The surface in question lies near the C-terminal end of the heme-degrading monooxygenase HmoA from Pseudomonadota, where a helix leads through a short loop into a strand. It mixes charged side chains with hydrophobic ones. The binder is a nanobody, numbered sequentially along its chain. Every structure and outcome here comes from prediction, and none from measurement.

Target sequence: MTEPSDNSRIYRLDKFVVPNPARGEFLARVRETHQLLKELPGFIRDFLMERSHTDDSFILVTLVEWQDEESIRNARAAVMDMHRKTEFDTREILARLGIEADIGNYRIAGD

Starting nanobody: QLQLVESGGGLVQAGGSLRLSCTASGSTDWMGWFRQGPGKEREFVASIIISNGKTYYADSVKGRFTISRDNAKNTLYLQMNSLKSEDTAVYYCAAVAAGDPDKVKFHWGKGTRVTVSS

In silico complex, binder last:
């Protein structure tokens, strides 16, 4: 069954450069977050993808497809609320683990 | 083009102390220290979040190392006490430039060598 292409779709793509020693802790945190996202309205699908980068690091790319802008805004709010309630600081995790990040929201490129 | 300049490395006897400094050329959101010992992977040592001053330490250095920052001088310090031979490494200052919250890109100093002799 094929979903129709829709200009309202938003894709959040996070690119992380991850030192090899950080793999276990970081992937556990990412999988935990994606489990929350799967329960939110407007979630369509996710992908966790990786490749080697240097002898000491790998790249993790996470992609989440959302129905529309409202859905991703609500998801961002829900994740921030969860982090506040659990006293989780994303900056601390990324910094302590030495992880670089590039985060963006994307639409399908138009003609 | 955030630049980081470390200083303070040297040779010290076990049990001794040393203070490392790192000066940033611009505003930062995060600063920290990493180290790489002979034949080892680079590892986290300590960090500070600039906005709230909260500090973090690797377990191997807790109680012995203290990270601090002079905001007026844009300078990060690492006070290393009770040094052990295992602390021998090149110490790298790292920072994330202030700005875009959607990007975390580390800027690295060239490193300063610390050798702990018995």
């Amino acid at each position: 069954m094929t979903e129709p292409s829709d200009n309202s779709r938003i894709y959040r793509l996070d690119k992380f450069v991850v030192p090899n020693p950080a793999r276990g802790e970081f992937l556990a945190r990412v999988r935990e977050t994606h489990q929350l996202l799967k329960e939110l309205p407007g979630f369509i699908r996710d992908f966790l993808m990786e490749r080697s980068h240097t002898d000491d690091s790998f790249i993790l790319v996470t992609l989440v497809e959302w129905q529309d802008e409202e859905s991703i805004r609500n998801a961002r709010a829900a994740v921030m609320d969860m982090h506040r309630k659990t006293e989780f600081d994303t900056r601390e995790i990324l910094a302590r683990l030495g992880i670089e990040a590039d985060i963006g929201n994307y639409r399908i490129a138009g003609d | 083009q955030l630049q980081l300049v470390e200083s303070g490395g040297g040779l010290v006897q076990a049990g001794g102390s040393l203070r490392l400094s790192c000066t940033a050329s611009g505003s930062t959101d995060w600063m920290g220290w990493f180290r790489q010992g002979p034949g080892k992977e680079r590892e986290f040592v300590a960090s500070i979040i600039i906005s709230n001053g909260k500090t973090y330490y690797a377990d191997s250095v807790k109680g012995r190392f203290t990270i601090s920052r002079d905001n007026a001088k844009n300078t990060l310090y690492l006070q290393m006490n009770s040094l052990k031979s295992e602390d021998t490494a090149v110490y790298y200052c790292a920072a994330v430039a202030a700005g875009d919250p959607d990007k975390v890109k580390f800027h690295w100093g060239k490193g300063t060598r610390v050798t702990v002799s018995s």

Each variant is made from the best design so far, called the parent, and compared with it.

Would V104D, in the binder's CDR3 loop, make the binder better? The starting design cannot be placed reliably on the target, so V104 has no known partners. Probably not; the variant looks worse and is set aside. Its placement is just as uncertain, so contacts cannot explain the cost of trading a hydrophobic side chain for a charge.

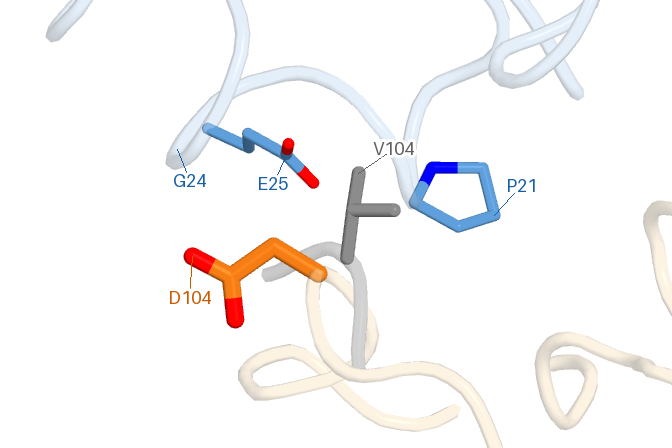
V104D near target P21, G24 and E25, with the old binder laid onto the new pose, the old side chain gray, the new one orange and target residues blue. Each close-up shows one of several predicted models, with close polar atoms joined by dashes; a bond that most other predictions lack is treated as absent in the text.

Would W30M be preferred over the parent, whose CDR1 tryptophan has no reliably modelled contacts? Yes, it is predicted to bind better, and it becomes the parent. The binder now takes a defined position, with M30 against A95 of the target helix. A slim, flexible side chain may fit where the rigid indole does not.

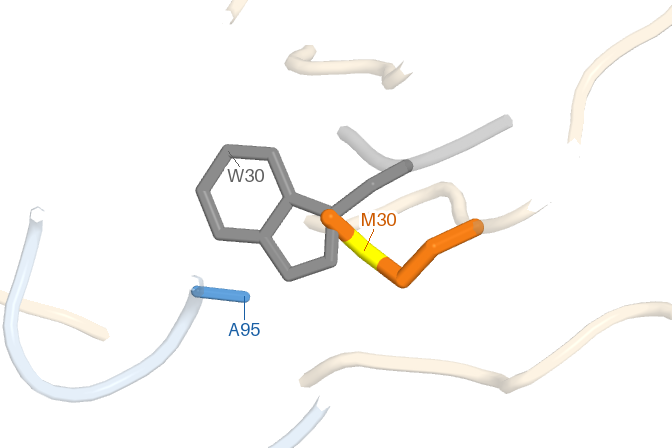
W30M beside target A95.

True or false: I49V, which shortens a CDR2 residue that grazes target D89, R91 and E92, would favor binding? False; predicted binding is about the same, and I49 stays. Valine makes no lasting contact, which suggests that those glancing touches contribute little in this parent.

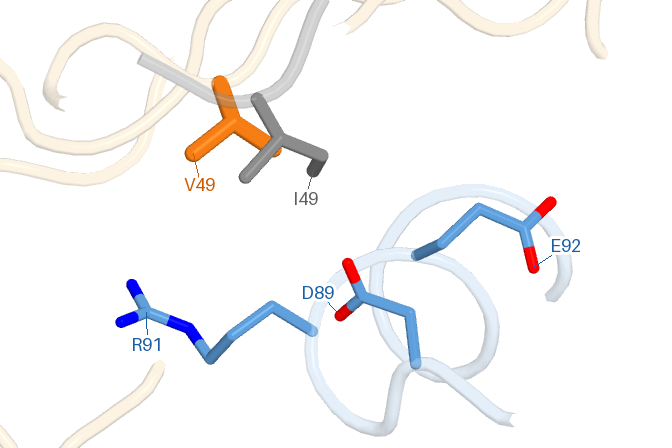
I49V with target D89, R91 and E92.

Binder D29 lies against target R91 and forms a salt bridge with it, while M30 meets target A95. Is it fair to claim that D29S/M30W is a better binder? No; it is predicted to bind worse, and the parent stands. The variant has no dependable placement. The returning tryptophan is a plausible cause, but its effect cannot be separated from the loss of the charge.

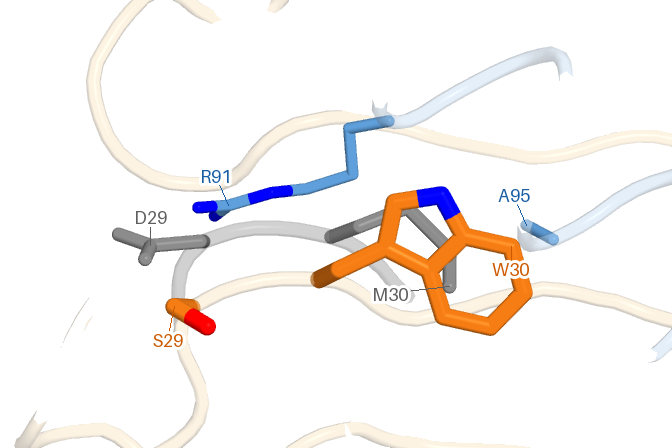
D29S/M30W with target R91 and A95.

Could F106T boost affinity by replacing the CDR3 ring that rests on target A95, G98 and E100? No, predicted binding falls sharply, and F106 stays. The binder can no longer be positioned with confidence. Small, polar threonine probably cannot cover the stretch where the target helix gives way to the strand.

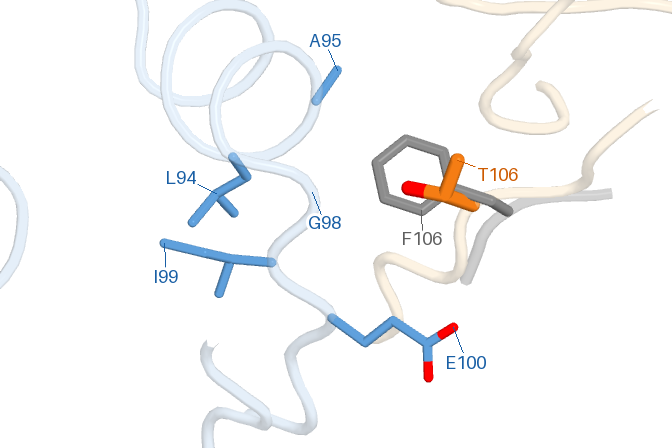
F106T with target L94, A95, G98, I99 and E100.

Binder D102, in CDR3, lies against target I103, and their backbones share a hydrogen bond. Would D102Y improve the design? Probably not; it looks unchanged and is not kept. Tyrosine preserves both interactions, which fits a contact made largely through the main chain.

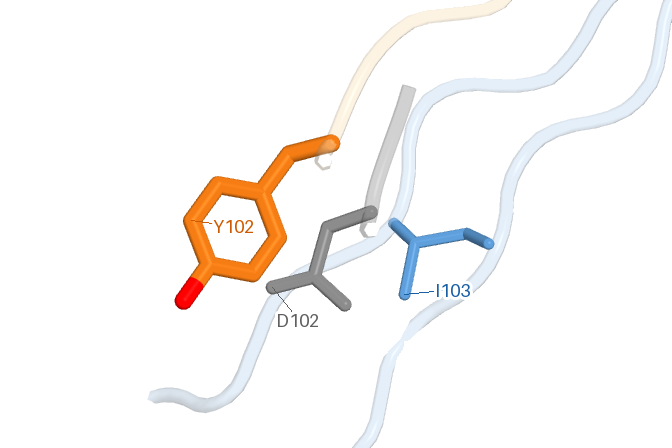
D102Y beside target I103.

Would K103T, at a CDR3 lysine that only brushes target A101 and D102, be preferred for engaging the target? No, the parent is predicted to bind better. With threonine the binder's position becomes uncertain. Such light contacts hardly explain this, although the lysine's positive charge may suit the acidic target strand.

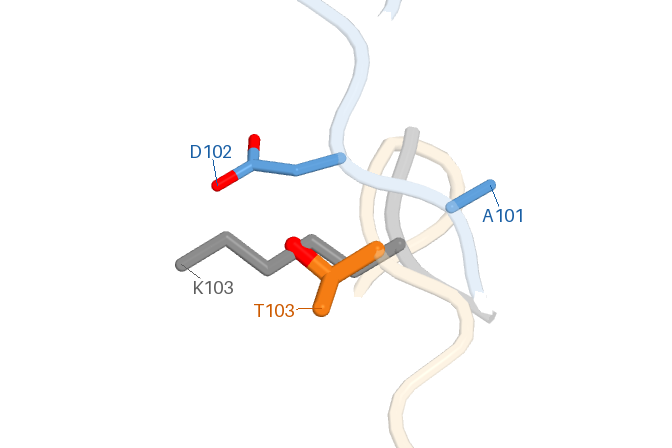
K103T with target A101 and D102.

True or false: F106S, putting serine in place of the ring on target A95, G98 and E100, would favor binding? False; it is predicted to weaken binding, and the parent remains. Serine merely skims target E100. Binder F34 gains a contact with target R96, but this apparently does not make up for the missing ring.

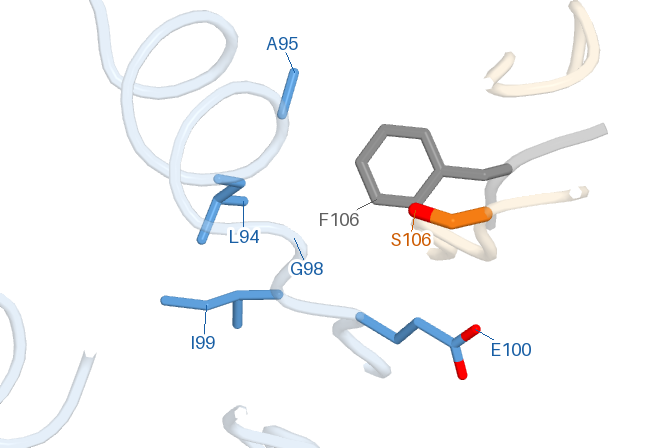
F106S with target L94, A95, G98, I99 and E100.

Binder D100, in CDR3, has only a faint contact with target R91. Would you agree that D100N makes a better binder? The prediction agrees, and this variant becomes the parent. N100 has no steady partner on the target, but binder M30 now reaches target R91 and binder Y56 hydrogen-bonds to target D89. The benefit seems indirect: removing the charge may change how the loop sits, or ease repulsion from the site's acidic residues.

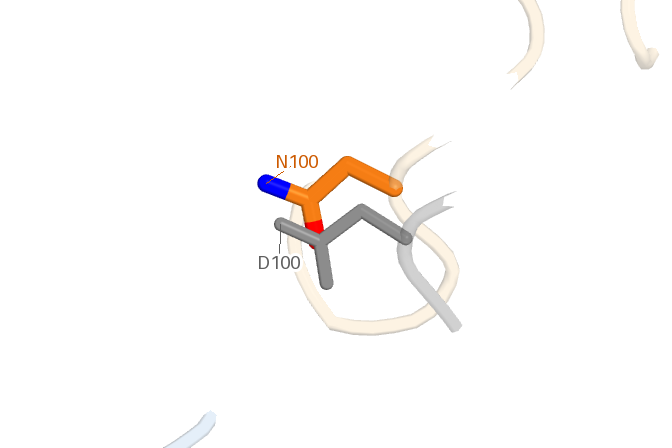
D100N, with no target residue close enough to draw.

Binder F106 now covers target A95, G98, I99 and E100, with a backbone hydrogen bond to E100. Could F106L strengthen binding? No, it likely reduces modelled binding and is dropped. Leucine keeps only A95 and G98. Binder I49 gains packing against target E92, but the newly acquired contacts of M30 and Y56 disappear. Hydrophobic character alone seems insufficient without the ring's reach.

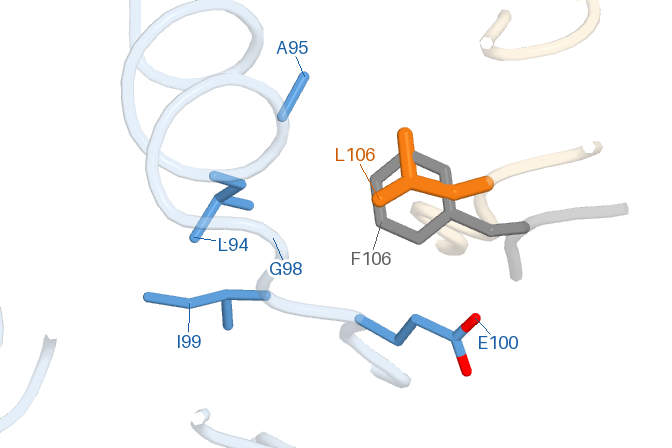
F106L with target L94, A95, G98, I99 and E100.

Binder M30 touches target R91 and A95, while V104 sits against target L94 and A101 and pairs with the A101 backbone. Would M30Y/V104H make the binder better? Probably not; it looks worse, and neither change is kept. Y30 touches only A95, and the bond from binder Y56 to target D89 is lost. H104 retains valine's contacts, adding target A95 and a hydrogen bond to the backbone of target I99. Either larger residue could be responsible, and extra contacts evidently do not guarantee a better fit.

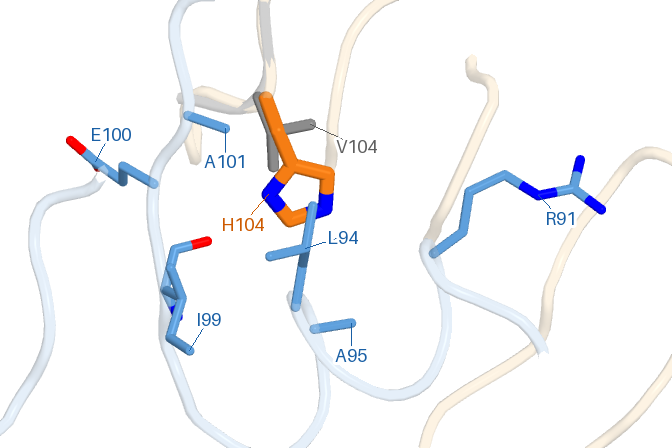
V104H with target R91, L94, A95, I99, E100 and A101.

Would D102V be preferred over the parent, whose aspartate rests on target I103 and pairs with its backbone? No, the parent is predicted to bind far better. Valine makes the same interactions, so the contacts do not explain the drop. Since tyrosine is tolerated in an earlier parent, branching next to the backbone is a more plausible problem than size or lost charge, though that is a guess.

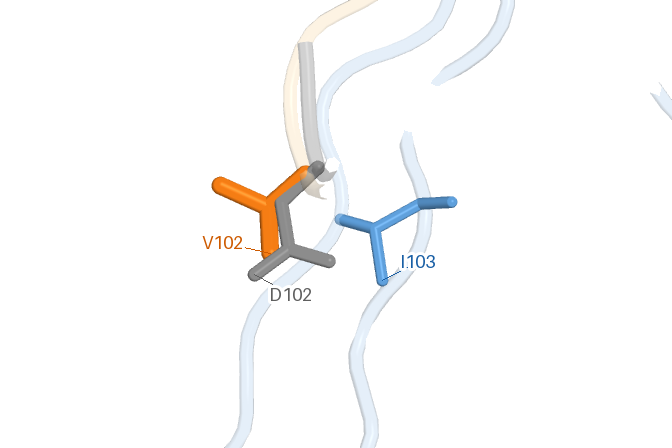
D102V beside target I103.

True or false: D29E, lengthening a CDR1 residue that now has a backbone hydrogen bond to target R91, would favor binding? False; computed binding is essentially unaffected, and D29 stays. Glutamate holds no consistent contact, so that bond appears dispensable here.

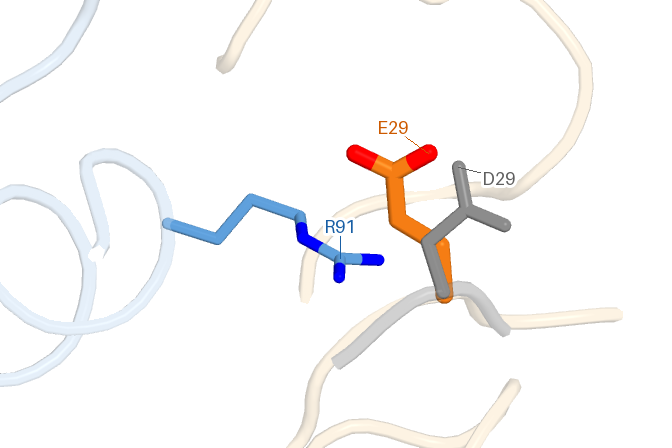
D29E beside target R91.

Binder K105, in CDR3, lies against target E100. Does the claim that K105T is a better binder hold? No; it is predicted to bind worse, and lysine is retained. Threonine scarcely reaches E100. A long, positive side chain probably suits this acidic neighbor, even though no salt bridge is modelled.

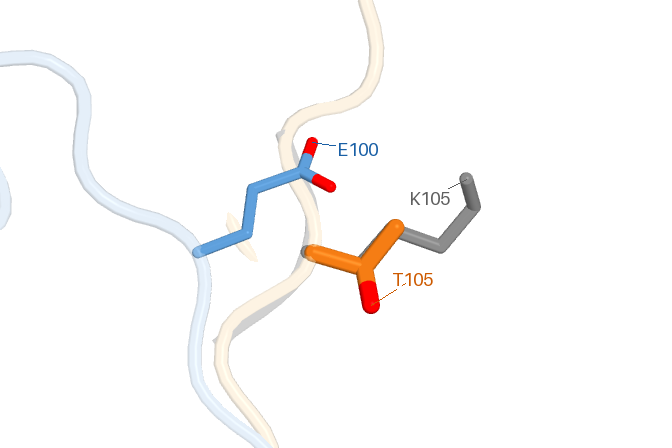
K105T beside target E100.

Could M30V boost affinity by shortening the side chain that meets target R91 and A95? Yes, it likely boosts modelled binding, and it is carried forward. V30 touches only R91, and binder Y56 loses its hydrogen bond to target D89. The contacts alone do not explain the gain, but the progression from tryptophan to methionine to valine suggests that a compact residue fits best beside the helix.

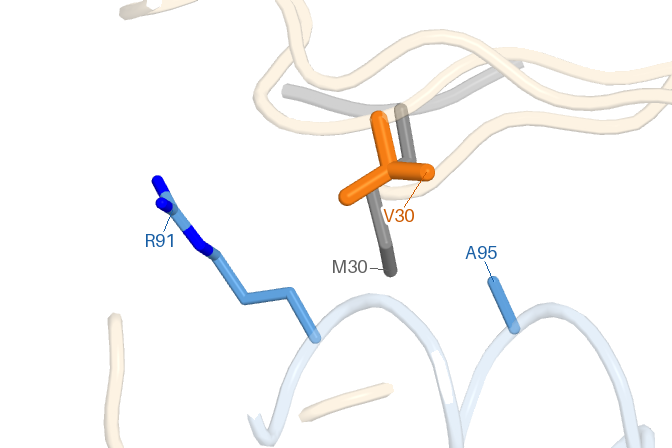
M30V with target R91 and A95.

Would F106L improve the parent that carries V30? Here the ring still spans target A95, G98, I99 and E100, and the backbone hydrogen bond to E100 persists. Probably not; the variant looks far worse, and F106 stays. Leucine again reaches only A95 and G98, supporting the idea that this position needs to extend to the start of the strand.

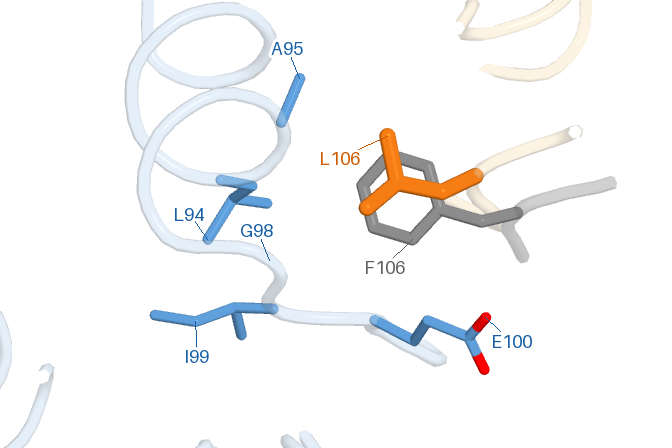
F106L in the V30 parent, with target L94, A95, G98, I99 and E100.

Binder Y56, at the edge of CDR2, leans on target E92, while binder D102 has both packing and backbone pairing with target I103. Would Y56N/D102G be preferred? Yes, it is predicted to bind better, and both changes enter the parent. N56 stays against E92 and adds a hydrogen bond to it, while G102 keeps only the backbone bond. An amide is a good donor for a carboxylate, and glycine may let the loop pair with less strain, but neither change can be credited alone.

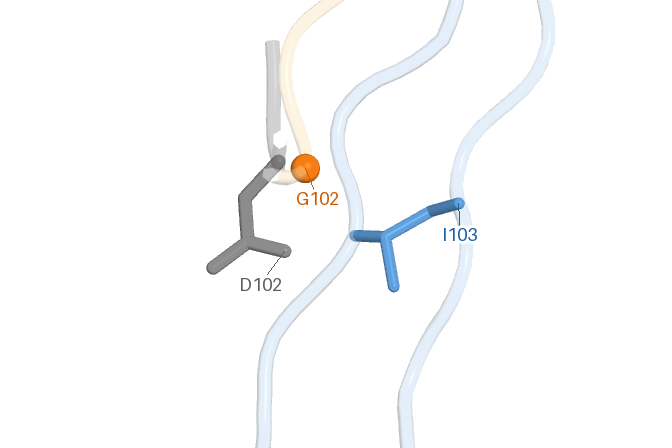
D102G beside target I103.

Binder G102 pairs with the backbone of target I103, and V104 pairs with that of target A101 while contacting L94 and A101. True or false: G102D/V104I would favor binding? False; it is expected to disfavor binding, and the parent is unchanged. Both backbone bonds survive, aspartate restores packing against I103, and isoleucine adds target E100. Crowding at 104 or lost flexibility at 102 could be the cause, and the contacts do not distinguish them.

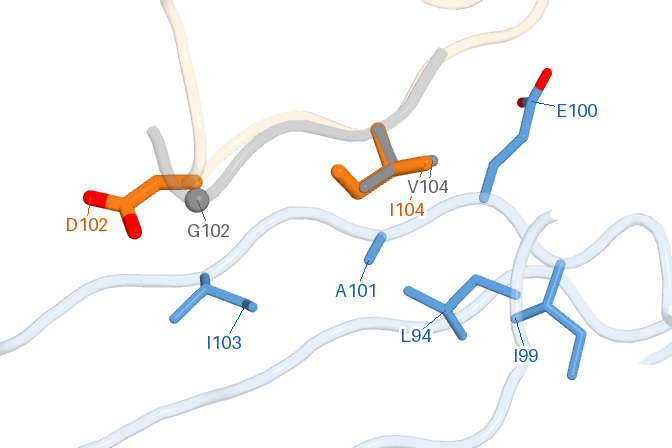
G102D/V104I with target L94, I99, E100, A101 and I103.

Could K103N raise affinity, now that the binder's lysine rests against target D102? No, it likely lowers modelled binding, and K103 stays. Asparagine leaves D102 and only grazes target A101. As with threonine, a shorter, neutral side chain probably gives up both reach and attraction to the aspartate.

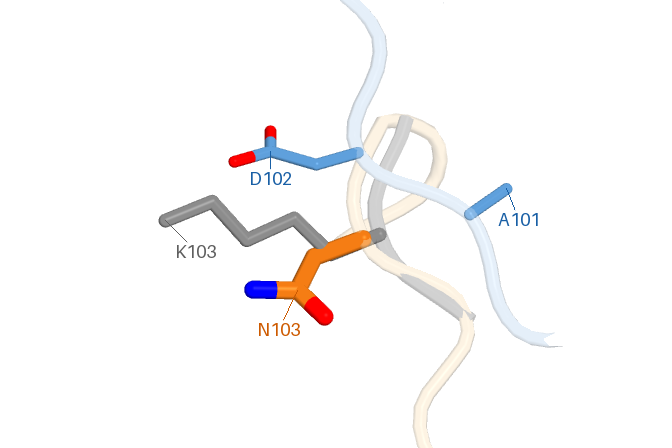
K103N with target A101 and D102.

The best design overall carries W30V/Y56N/D100N/D102G relative to the start. It ranks far above the starting nanobody, and its interface is predicted with confidence.

Final sequence: QLQLVESGGGLVQAGGSLRLSCTASGSTDVMGWFRQGPGKEREFVASIIISNGKTNYADSVKGRFTISRDNAKNTLYLQMNSLKSEDTAVYYCAAVAAGNPGKVKFHWGKGTRVTVSS

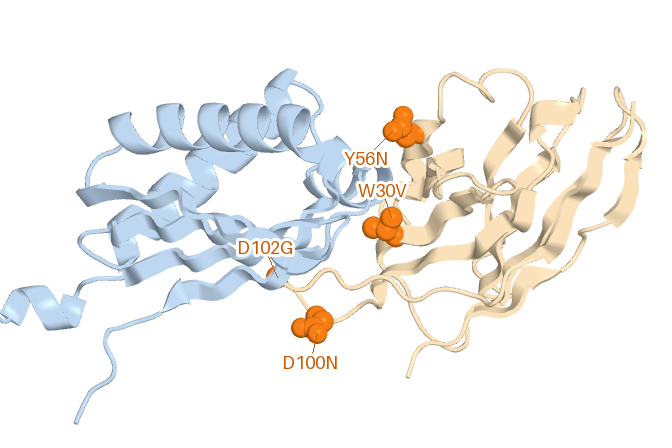
The whole final complex, with the target pale blue, the binder pale orange and the side chains that differ from the start as orange spheres.

What does this target want from a binder? The predictions favor a CDR3 that runs along the target strand, with binder positions 102 and 104 pairing backbone to backbone with target I103 and A101. Valine at 104 also meets target L94, and phenylalanine at 106 covers the junction from target A95 to E100. Leucine, serine and threonine all fare worse at 106. Lysines at binder 103 and 105 lie against target D102 and E100, and the short, neutral replacements tried there lower predicted binding.

Along the helix, the predictions favor a compact hydrophobic residue at binder 30, beside target R91. In the best design, binder I49 contacts target R91 and E92, binder F44 meets target R96, and binder S51 and K54 hydrogen-bond to target R91 and the E87 backbone, respectively. Of these four binder positions only 49 is varied, with little effect. Asparagine at 56, bonded to target E92, is favored together with glycine at 102, and asparagine is preferred to aspartate at 100.

The predictions argue against tryptophan at binder 30, valine at 102, aspartate at 104 and loss of the ring at 106. Tyrosine at 30 and histidine or isoleucine at 104 are also doubtful choices, though each appears only alongside another change.